The target is an HxlR family transcriptional regulator from Pseudomonadota.

Target sequence: MEMPLRPTVLPDCTGVGDVLSRIGDKWSVQIIVVLHDSAQRFNGVKRGVPGISQQMLTRTLRNLERDGLVDRTVRASKPPQVEYVLTPLGRSLAGPVRALAAWAIEHRAAICDSRTTFDASEDENAHR

Starting nanobody, numbered sequentially along the chain: QVQLVESGGGLVQAGGSLRLSCAASGFISLTLFSAWYRQAPGKEREWVAAINWDGSRTRYADSVKGRFTISRDNAKNTVYLQMNSLKPEDTAVYYCNVTVLAPGLRLKDYWGQGTQVTVSA

Predicted structure:
Amino acid sequence: MEMPLRPTVLPDCTGVGDVLSRIGDKWSVQIIVVLHDSAQRFNGVKRGVPGISQQMLTRTLRNLERDGLVDRTVRASKPPQVEYVLTPLGRSLAGPVRALAAWAIEHRAAICDSRTTFDASEDENAHR
Amino acid sequence: QVQLVESGGGLVQAGGSLRLSCAASGFISLTLFSAWYRQAPGKEREWVAAINWDGSRTRYADSVKGRFTISRDNAKNTVYLQMNSLKPEDTAVYYCNVTVLAPGLRLKDYWGQGTQVTVSA
């Protein structure tokens, strides 16, 4: 007997919409992609996410850690170094991210065509 | 540093078979697609086959359907092209391509240096 696709009882600590907003924000997916390659120190992550400020990276990493997607670890080195790594839950987002990227690639021409048509219409309306 | 190394090319008589391998080493970002392309002398590079990251979807150029099979072994970071019923028209340098989602959410393509396949009549 197969288990239900949706659990019948869930903790009410967040809605599906909140999780989707986390994944859809400008920074979180980029951080996940950087950490998918390897564990990174703070400045390594910052270099891998163009345009992110130190304050925004700190906040975003804390949110990802709070959601159980990223762990902070301490490596035994001199001096000791903090690294960020994807948890198994964080790594499980690679599938959805790949699916969205593949969708975007498949439909890129159609989206570009639509934008061209829209932009031409906007220019014509602006001359009226 | 990402490197793709093709192997398995060579000289074969028409009707024969070859299996190409493309081994990836170094850091590989989040892979989206792997593909084989080929280029005959004096012609443009043409797409041959593609496979997605988990192997669940494959696509083939019409000229190779039914004769070539693309597959992957993710434990070995290797993509294969099994080429059966080879024809002189299949003579070309075969290139491995990997497309990844790189940091900054950019697509990045990696290419191998190619392996020669020659099919004699």

All structures and binding outcomes here are computed predictions, not measurements.

Grafting Phe27→His + Ala102→Gly onto the starting nanobody improves its predicted grip on the target. In CDR1, Phe27 only grazes the target's Asp37 and Ser38, whereas His27 rests against Asp37 and hydrogen bonds to both its side chain and its backbone. In CDR3, position 102 just brushes target Val33 as either alanine or glycine, and the binder's Pro103 loses contact with target Val34. Giving the aspartate a polar partner is the likelier source of the gain, though the mutations are not tested separately. This candidate becomes the working design.

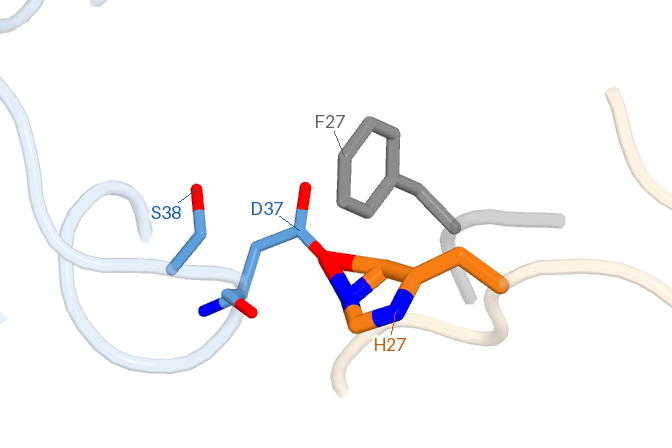
Phe27→His, with the old side chain in gray, the new one in orange, and target Asp37 and Ser38 in blue. Only one of the repeated predictions is pictured each time, with dashes for its possible hydrogen bonds; the text follows the consensus of the predictions, so the two can differ.

Predicted binding to the target after Leu30→Ser + Gly104→His: sharply reduced. In the working design, Leu30 of CDR1 lies against target His36, Ala94 and Arg98, and Gly104 of CDR3 shares a backbone hydrogen bond with target Gly48. The candidate cannot be placed reliably on the target, so its contacts are unknown. Serine may give up too much packing, or histidine may not fit where glycine approaches the target's loop. Neither mutation is kept.

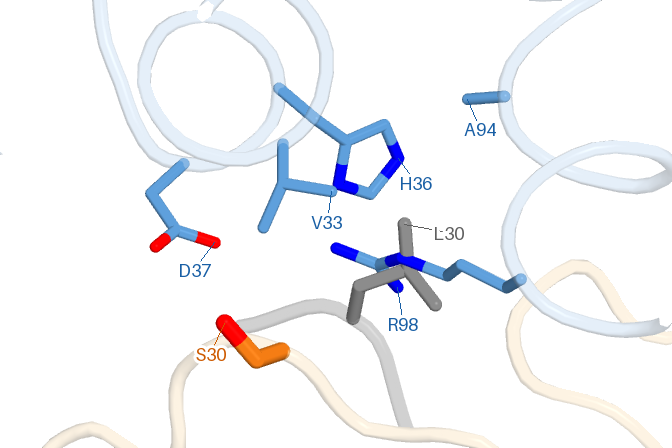
Leu30→Ser beside target His36, Ala94 and Arg98.

Leu32→Met + Gly102→Asp: a worse binder, as modelled. Met32 in CDR1 keeps leucine's contacts with target Arg98 and Ala101 and also reaches target Ala102, while the binder's Asp102 still only skims target Val33. Packing shifts elsewhere, with binder Pro103 trading target Gly48 for Val33 and Val34, and binder Leu105 leaving Val33. A carboxylate beside a nonpolar valine could be costly, but the methionine may share the blame. The working design stays as it is.

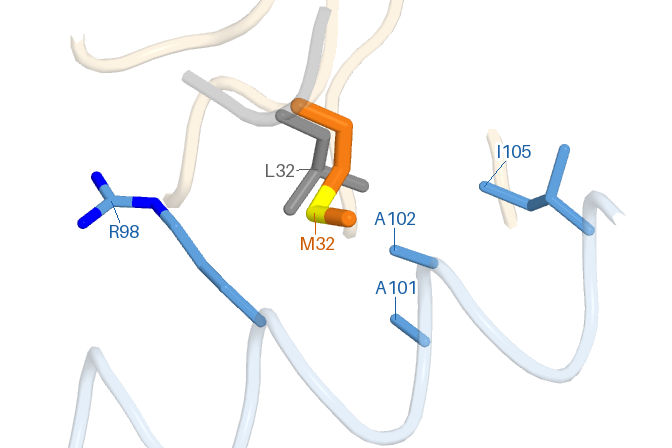
Leu32→Met with target Arg98, Ala101, Ala102 and Ile105.

The Leu107→Pro variant's engagement with the target is predicted to intensify. This CDR3 position leans on target Ile105 with either side chain. The differences lie nearby: binder Leu101 now meets target Ala101, while binder Pro103 and Leu105 let go of target Gly48 and Val33, respectively. Proline restricts the backbone and may hold the loop in a favorable shape, though the contacts alone do not explain the gain. Pro107 joins the working design.

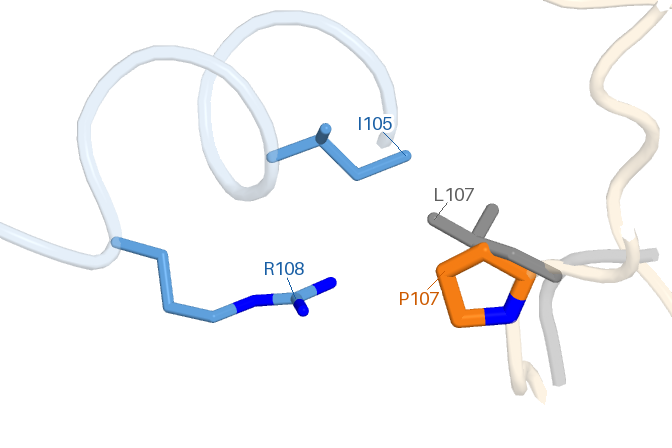
Leu107→Pro near target Ile105 and Arg108.

Introducing Trp53→Gln + Pro107→Phe into the working design loosens its computed grip on the target. Trp53 in CDR2 covers target Arg98 and Ala99, but glutamine reaches only Arg98. Phe107 keeps the contact with target Ile105 and adds target Ala101, and binder Pro103 returns to target Gly48. The extra contacts apparently do not make up for losing the broad ring at 53, the rigid proline at 107, or both. The pair is dropped.

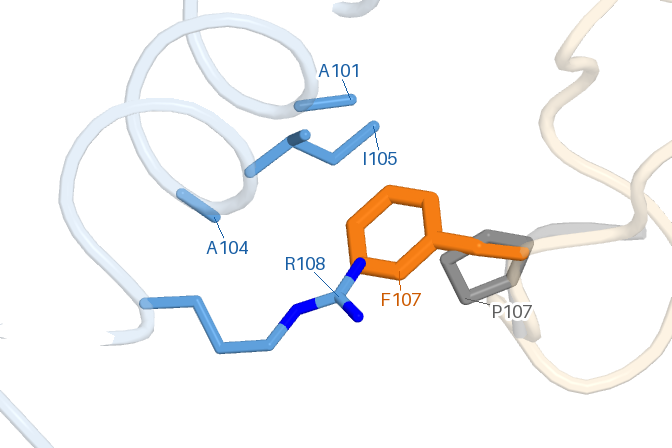
Pro107→Phe with target Ala101, Ala104, Ile105 and Arg108.

Modelled binding after Trp53→Ile: reduced. Like glutamine, isoleucine stays against target Arg98 and loses target Ala99, and a regained contact between binder Leu105 and target Val33 does not compensate. With this position changed alone, the result suggests that being hydrophobic is not enough. A flat aromatic face probably covers this stretch of helix better than a short, branched side chain. Trp53 stays.

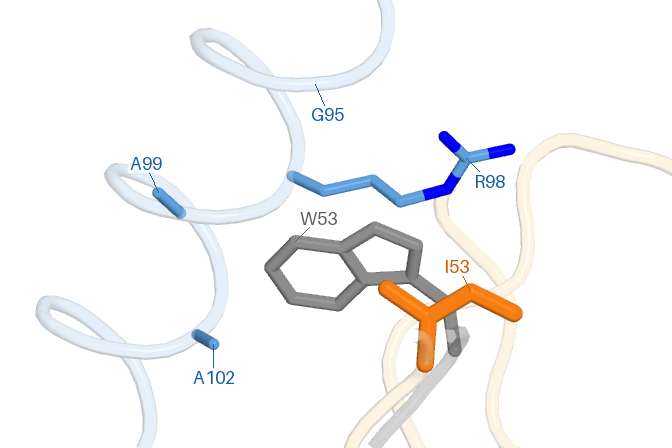
Trp53→Ile beside target Gly95, Arg98, Ala99 and Ala102.

Ser29→Tyr + Arg57→Glu + Leu105→Lys: a far worse binder, by prediction. Beforehand, Ser29 in CDR1 lightly touches target Asp37, Arg57 in CDR2 forms a salt bridge with target Glu106, and Leu105 in CDR3 sits on target Val29 and Gln30. No dependable bound structure emerges for the candidate. Each mutation has a plausible cost: tyrosine adds bulk, glutamate sets one negative charge against another, and lysine brings a charge to a nonpolar contact. Their effects cannot be separated, and all are discarded.

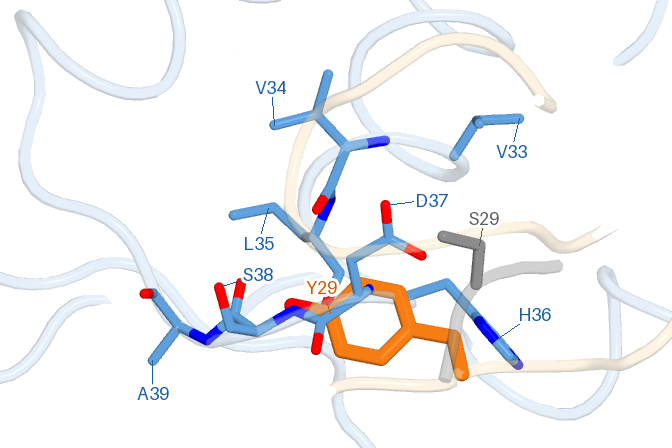
Ser29→Tyr laid onto the earlier design's pose, near target His36, Asp37 and Ser38.

The Ile28→Asn + Leu105→His + Pro107→Trp variant's engagement with the target is expected to fade severely. Ile28 in CDR1 makes only glancing contact with target Asp37, whereas Leu105 rests on target Val29 and Gln30, and Pro107 on target Ile105. The new complex is too uncertain to read. The CDR3 mutations are the more natural suspects, since they put a polar ring and a very bulky one at established packing sites, but Asn28 cannot be cleared. The working design is unchanged.

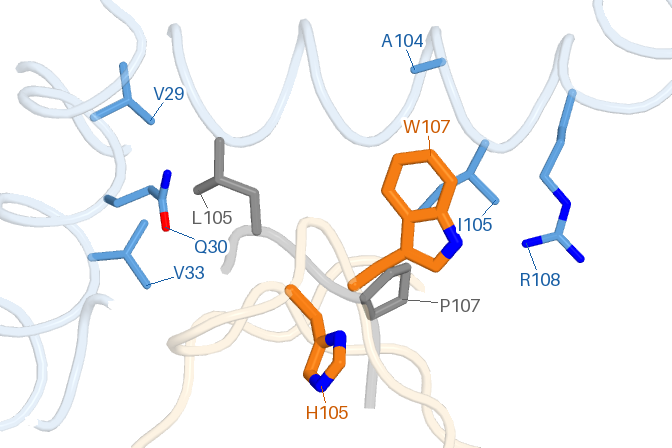
Leu105→His + Pro107→Trp with target Val29, Gln30, Val33, Ile105 and Arg108.

Grafting Leu105→Glu onto the working design weakens its predicted hold on the target. Glutamate lies against the same target residues as leucine, Val29 and Gln30, so no lost contact accounts for the result. A likely reason is that a carboxylate pays to shed water and gets little back from a valine. That would also fit the candidates carrying lysine or histidine here, although those contain other mutations. Leu105 is retained.

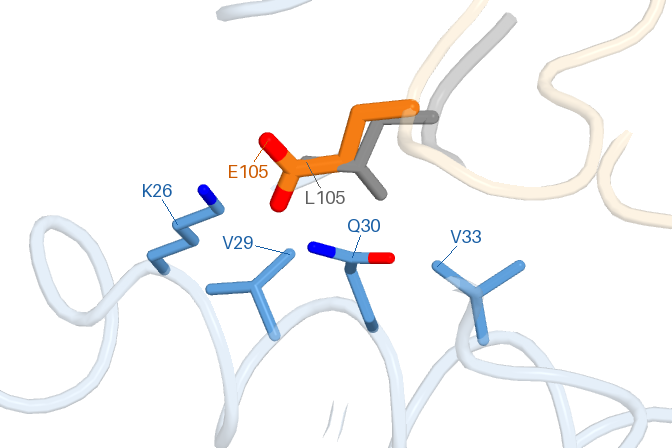
Leu105→Glu beside target Lys26, Val29, Gln30 and Val33.

Computed binding to the target after Leu30→Asn + Asn52→Leu + Asp109→Tyr: improved. Where Leu30 presses against target His36 and Arg98, Asn30 hydrogen bonds to His36 and to the backbone of target Val33. Leu52 in CDR2 and Tyr109 in CDR3 replace residues with no lasting contact, and just reach target Ala102 and Arg108, respectively. Binder Arg59 gains a salt bridge to target Glu106, and binder Ser29 takes over from His27 in packing against target Asp37.

Asparagine's amide can both donate and accept hydrogen bonds, which makes it an appealing explanation, but its contribution is not isolated. Position 30 can evidently hold a polar residue, so polarity alone is unlikely to explain the earlier serine candidate. All three mutations are carried forward.

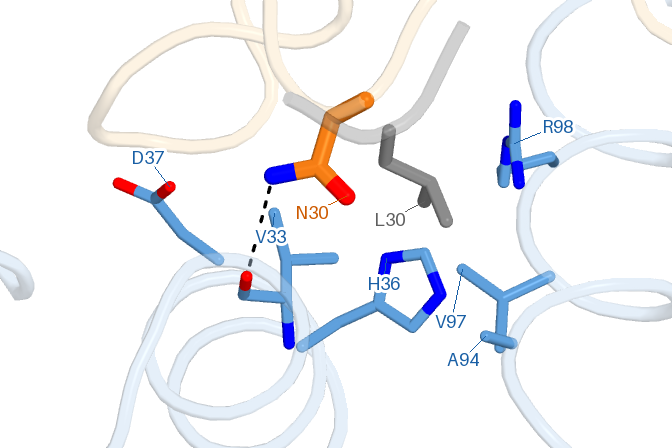
Leu30→Asn with target Val33, His36, Asp37 and Arg98.

Thr31→Ala: essentially no change in predicted binding. This CDR1 residue hydrogen bonds to target Arg98 through its backbone, and alanine preserves that bond. The threonine hydroxyl therefore seems to add little. With nothing gained, the working design keeps Thr31.

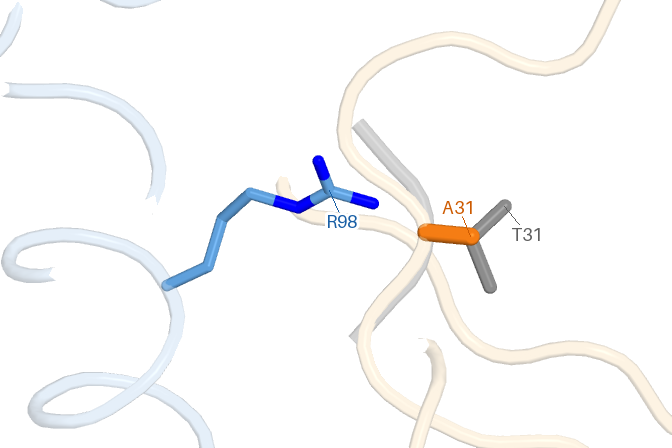
Thr31→Ala next to target Arg98.

The Leu32→Tyr variant's modelled engagement with the target fades. Tyrosine extends leucine's footprint from target Arg98 and Ala101 onto Ala102 and Ile105, and the binder's Phe33, Leu101 and Pro103 also pick up contacts. However, binder Asn30 loses its hydrogen bonds to target Val33 and His36, and binder Ser29 no longer packs against target Asp37. The larger ring seems to displace the neighboring part of CDR1, buying packing at the expense of more valuable polar contacts. Leu32 stays.

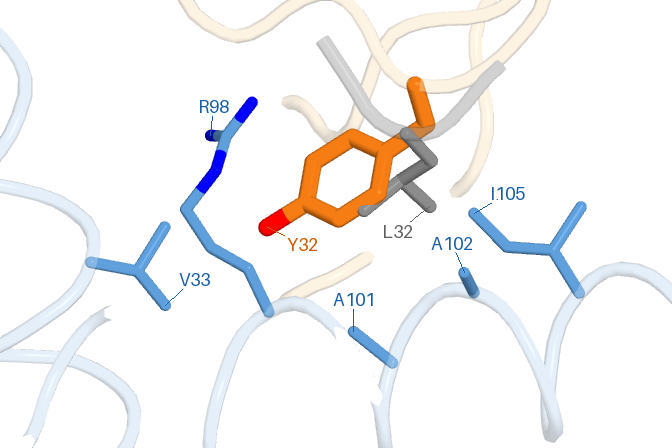
Leu32→Tyr among target Val33, Arg98, Ala101, Ala102 and Ile105.

Introducing Thr31→Pro leaves the working design's predicted grip about the same. The backbone hydrogen bond to target Arg98 survives again, and binder His27 gains a hydrogen bond to target Asp37 without a clear benefit. Proline has no backbone NH, so position 31 presumably accepts its bond through the carbonyl oxygen, which threonine, alanine and proline all supply. The mutation is not adopted.

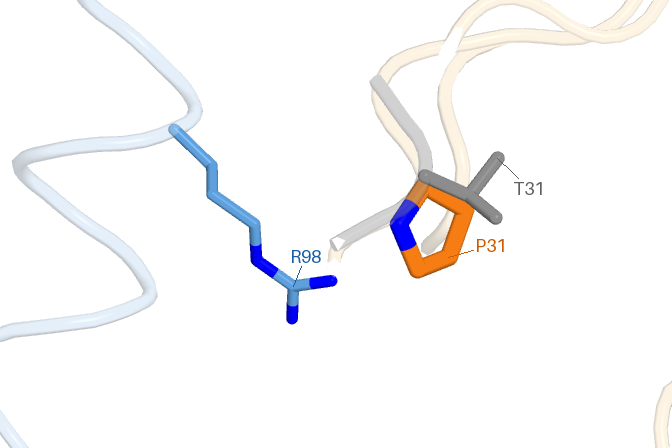
Thr31→Pro next to target Arg98.

Expected binding after Phe33→Tyr: about unchanged. Either ring at this CDR1 position rests on target Ile105. The added hydroxyl finds no hydrogen bond partner on the target and appears simply to be tolerated. Phe33 remains in the working design.

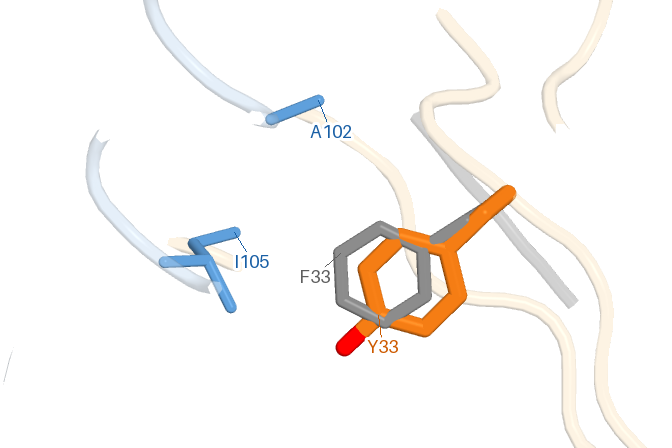
Phe33→Tyr beside target Ala102 and Ile105.

Trp53→Phe: a better binder, as computed. Phenylalanine covers the same target residues that tryptophan does in the working design, Gly95, Arg98 and Ala99, and binder Phe33 gains contact with target Ala102. Taken with the glutamine and isoleucine candidates, this points to a preference for an aromatic ring on the flat helix surface that glycine and alanine provide. The smaller ring may let its neighbors settle closer. Phe53 is carried forward.

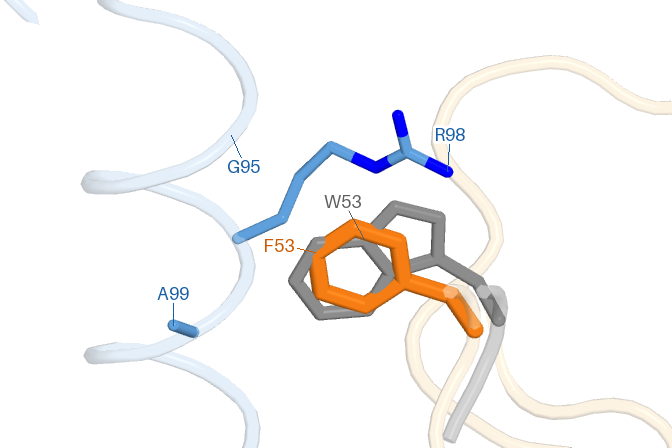
Trp53→Phe with target Gly95, Arg98 and Ala99.

The Ile28→Thr + Phe33→Trp variant is predicted to engage the target more strongly. Position 28 has no persistent contact before or after. Phe33 lies against target Ala102 and Ile105, whereas Trp33 lies against Ala102 and Glu106 and hydrogen bonds to the Ala102 backbone, presumably through its indole NH. Binder His27 gains a hydrogen bond to target Asp37, and binder Ser29 moves from Asp37 to target His36, adding a backbone hydrogen bond there. The contacts point toward tryptophan, though Thr28 could help by reshaping CDR1. Both are kept.

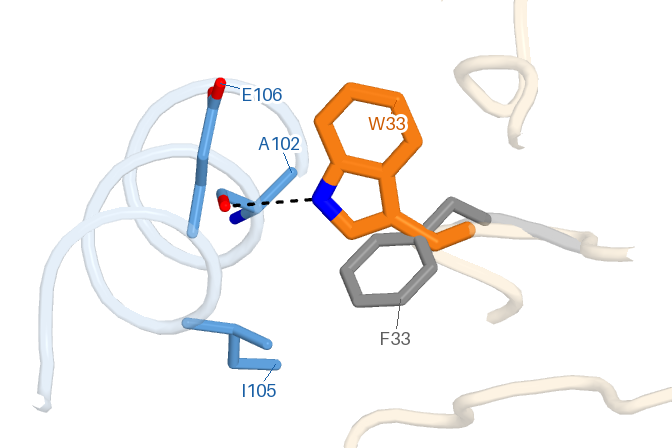
Phe33→Trp beside target Ala102, Ile105 and Glu106.

This last candidate is the best overall and is predicted to bind far better than the starting nanobody. It carries Phe27→His + Ile28→Thr + Leu30→Asn + Phe33→Trp + Asn52→Leu + Trp53→Phe + Ala102→Gly + Leu107→Pro + Asp109→Tyr, and its interface is modelled with confidence.

Final sequence: QVQLVESGGGLVQAGGSLRLSCAASGHTSNTLWSAWYRQAPGKEREWVAAILFDGSRTRYADSVKGRFTISRDNAKNTVYLQMNSLKPEDTAVYYCNVTVLGPGLRPKYYWGQGTQVTVSA

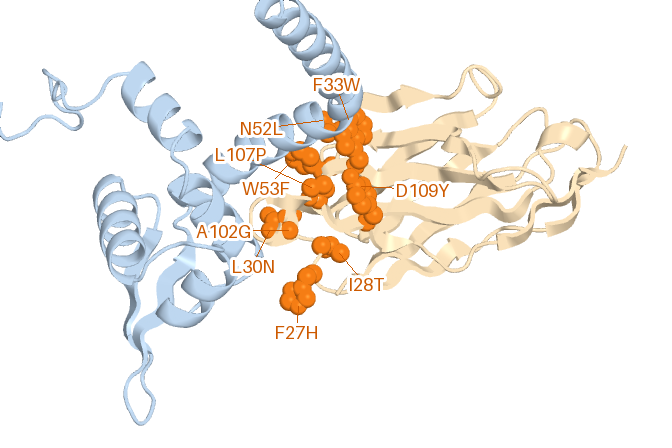
The final complex, with the target in pale blue, the binder in pale orange, and side chains that differ from the start as orange spheres.

The predictions favor a binder that offers hydrogen bonds around target His36 and Asp37 and nonpolar packing along the adjacent helix surfaces. In the binder, His27 and Asn30 supply the polar side chains, while positions 29 and 31 bond through the backbone, with 31 tolerant of substitution. Packing on the target helix from Gly95 to Glu106 is best served by leucine at binder position 32, a compact aromatic at 53 and, apparently, tryptophan at 33. Binder Leu101 and Leu105 together cover target Val29, Gln30, Val33 and Ala101, and proline at 107 probably supports their loop. Binder Arg57 and Arg59 pair with target Glu106, and binder Tyr109 hydrogen bonds to target Arg108.

In the binder, the predictions disfavor tyrosine at 32, isoleucine at 53 and glutamate at 105. Combined mutations also counsel caution, less conclusively, about other polar residues at 53 or 105, large rings at 29 or 107, reversing the charge at 57, and the pairings of Ser30 with His104 and Met32 with Asp102. Added packing is not reliably favored, particularly when it costs the hydrogen bonds of CDR1.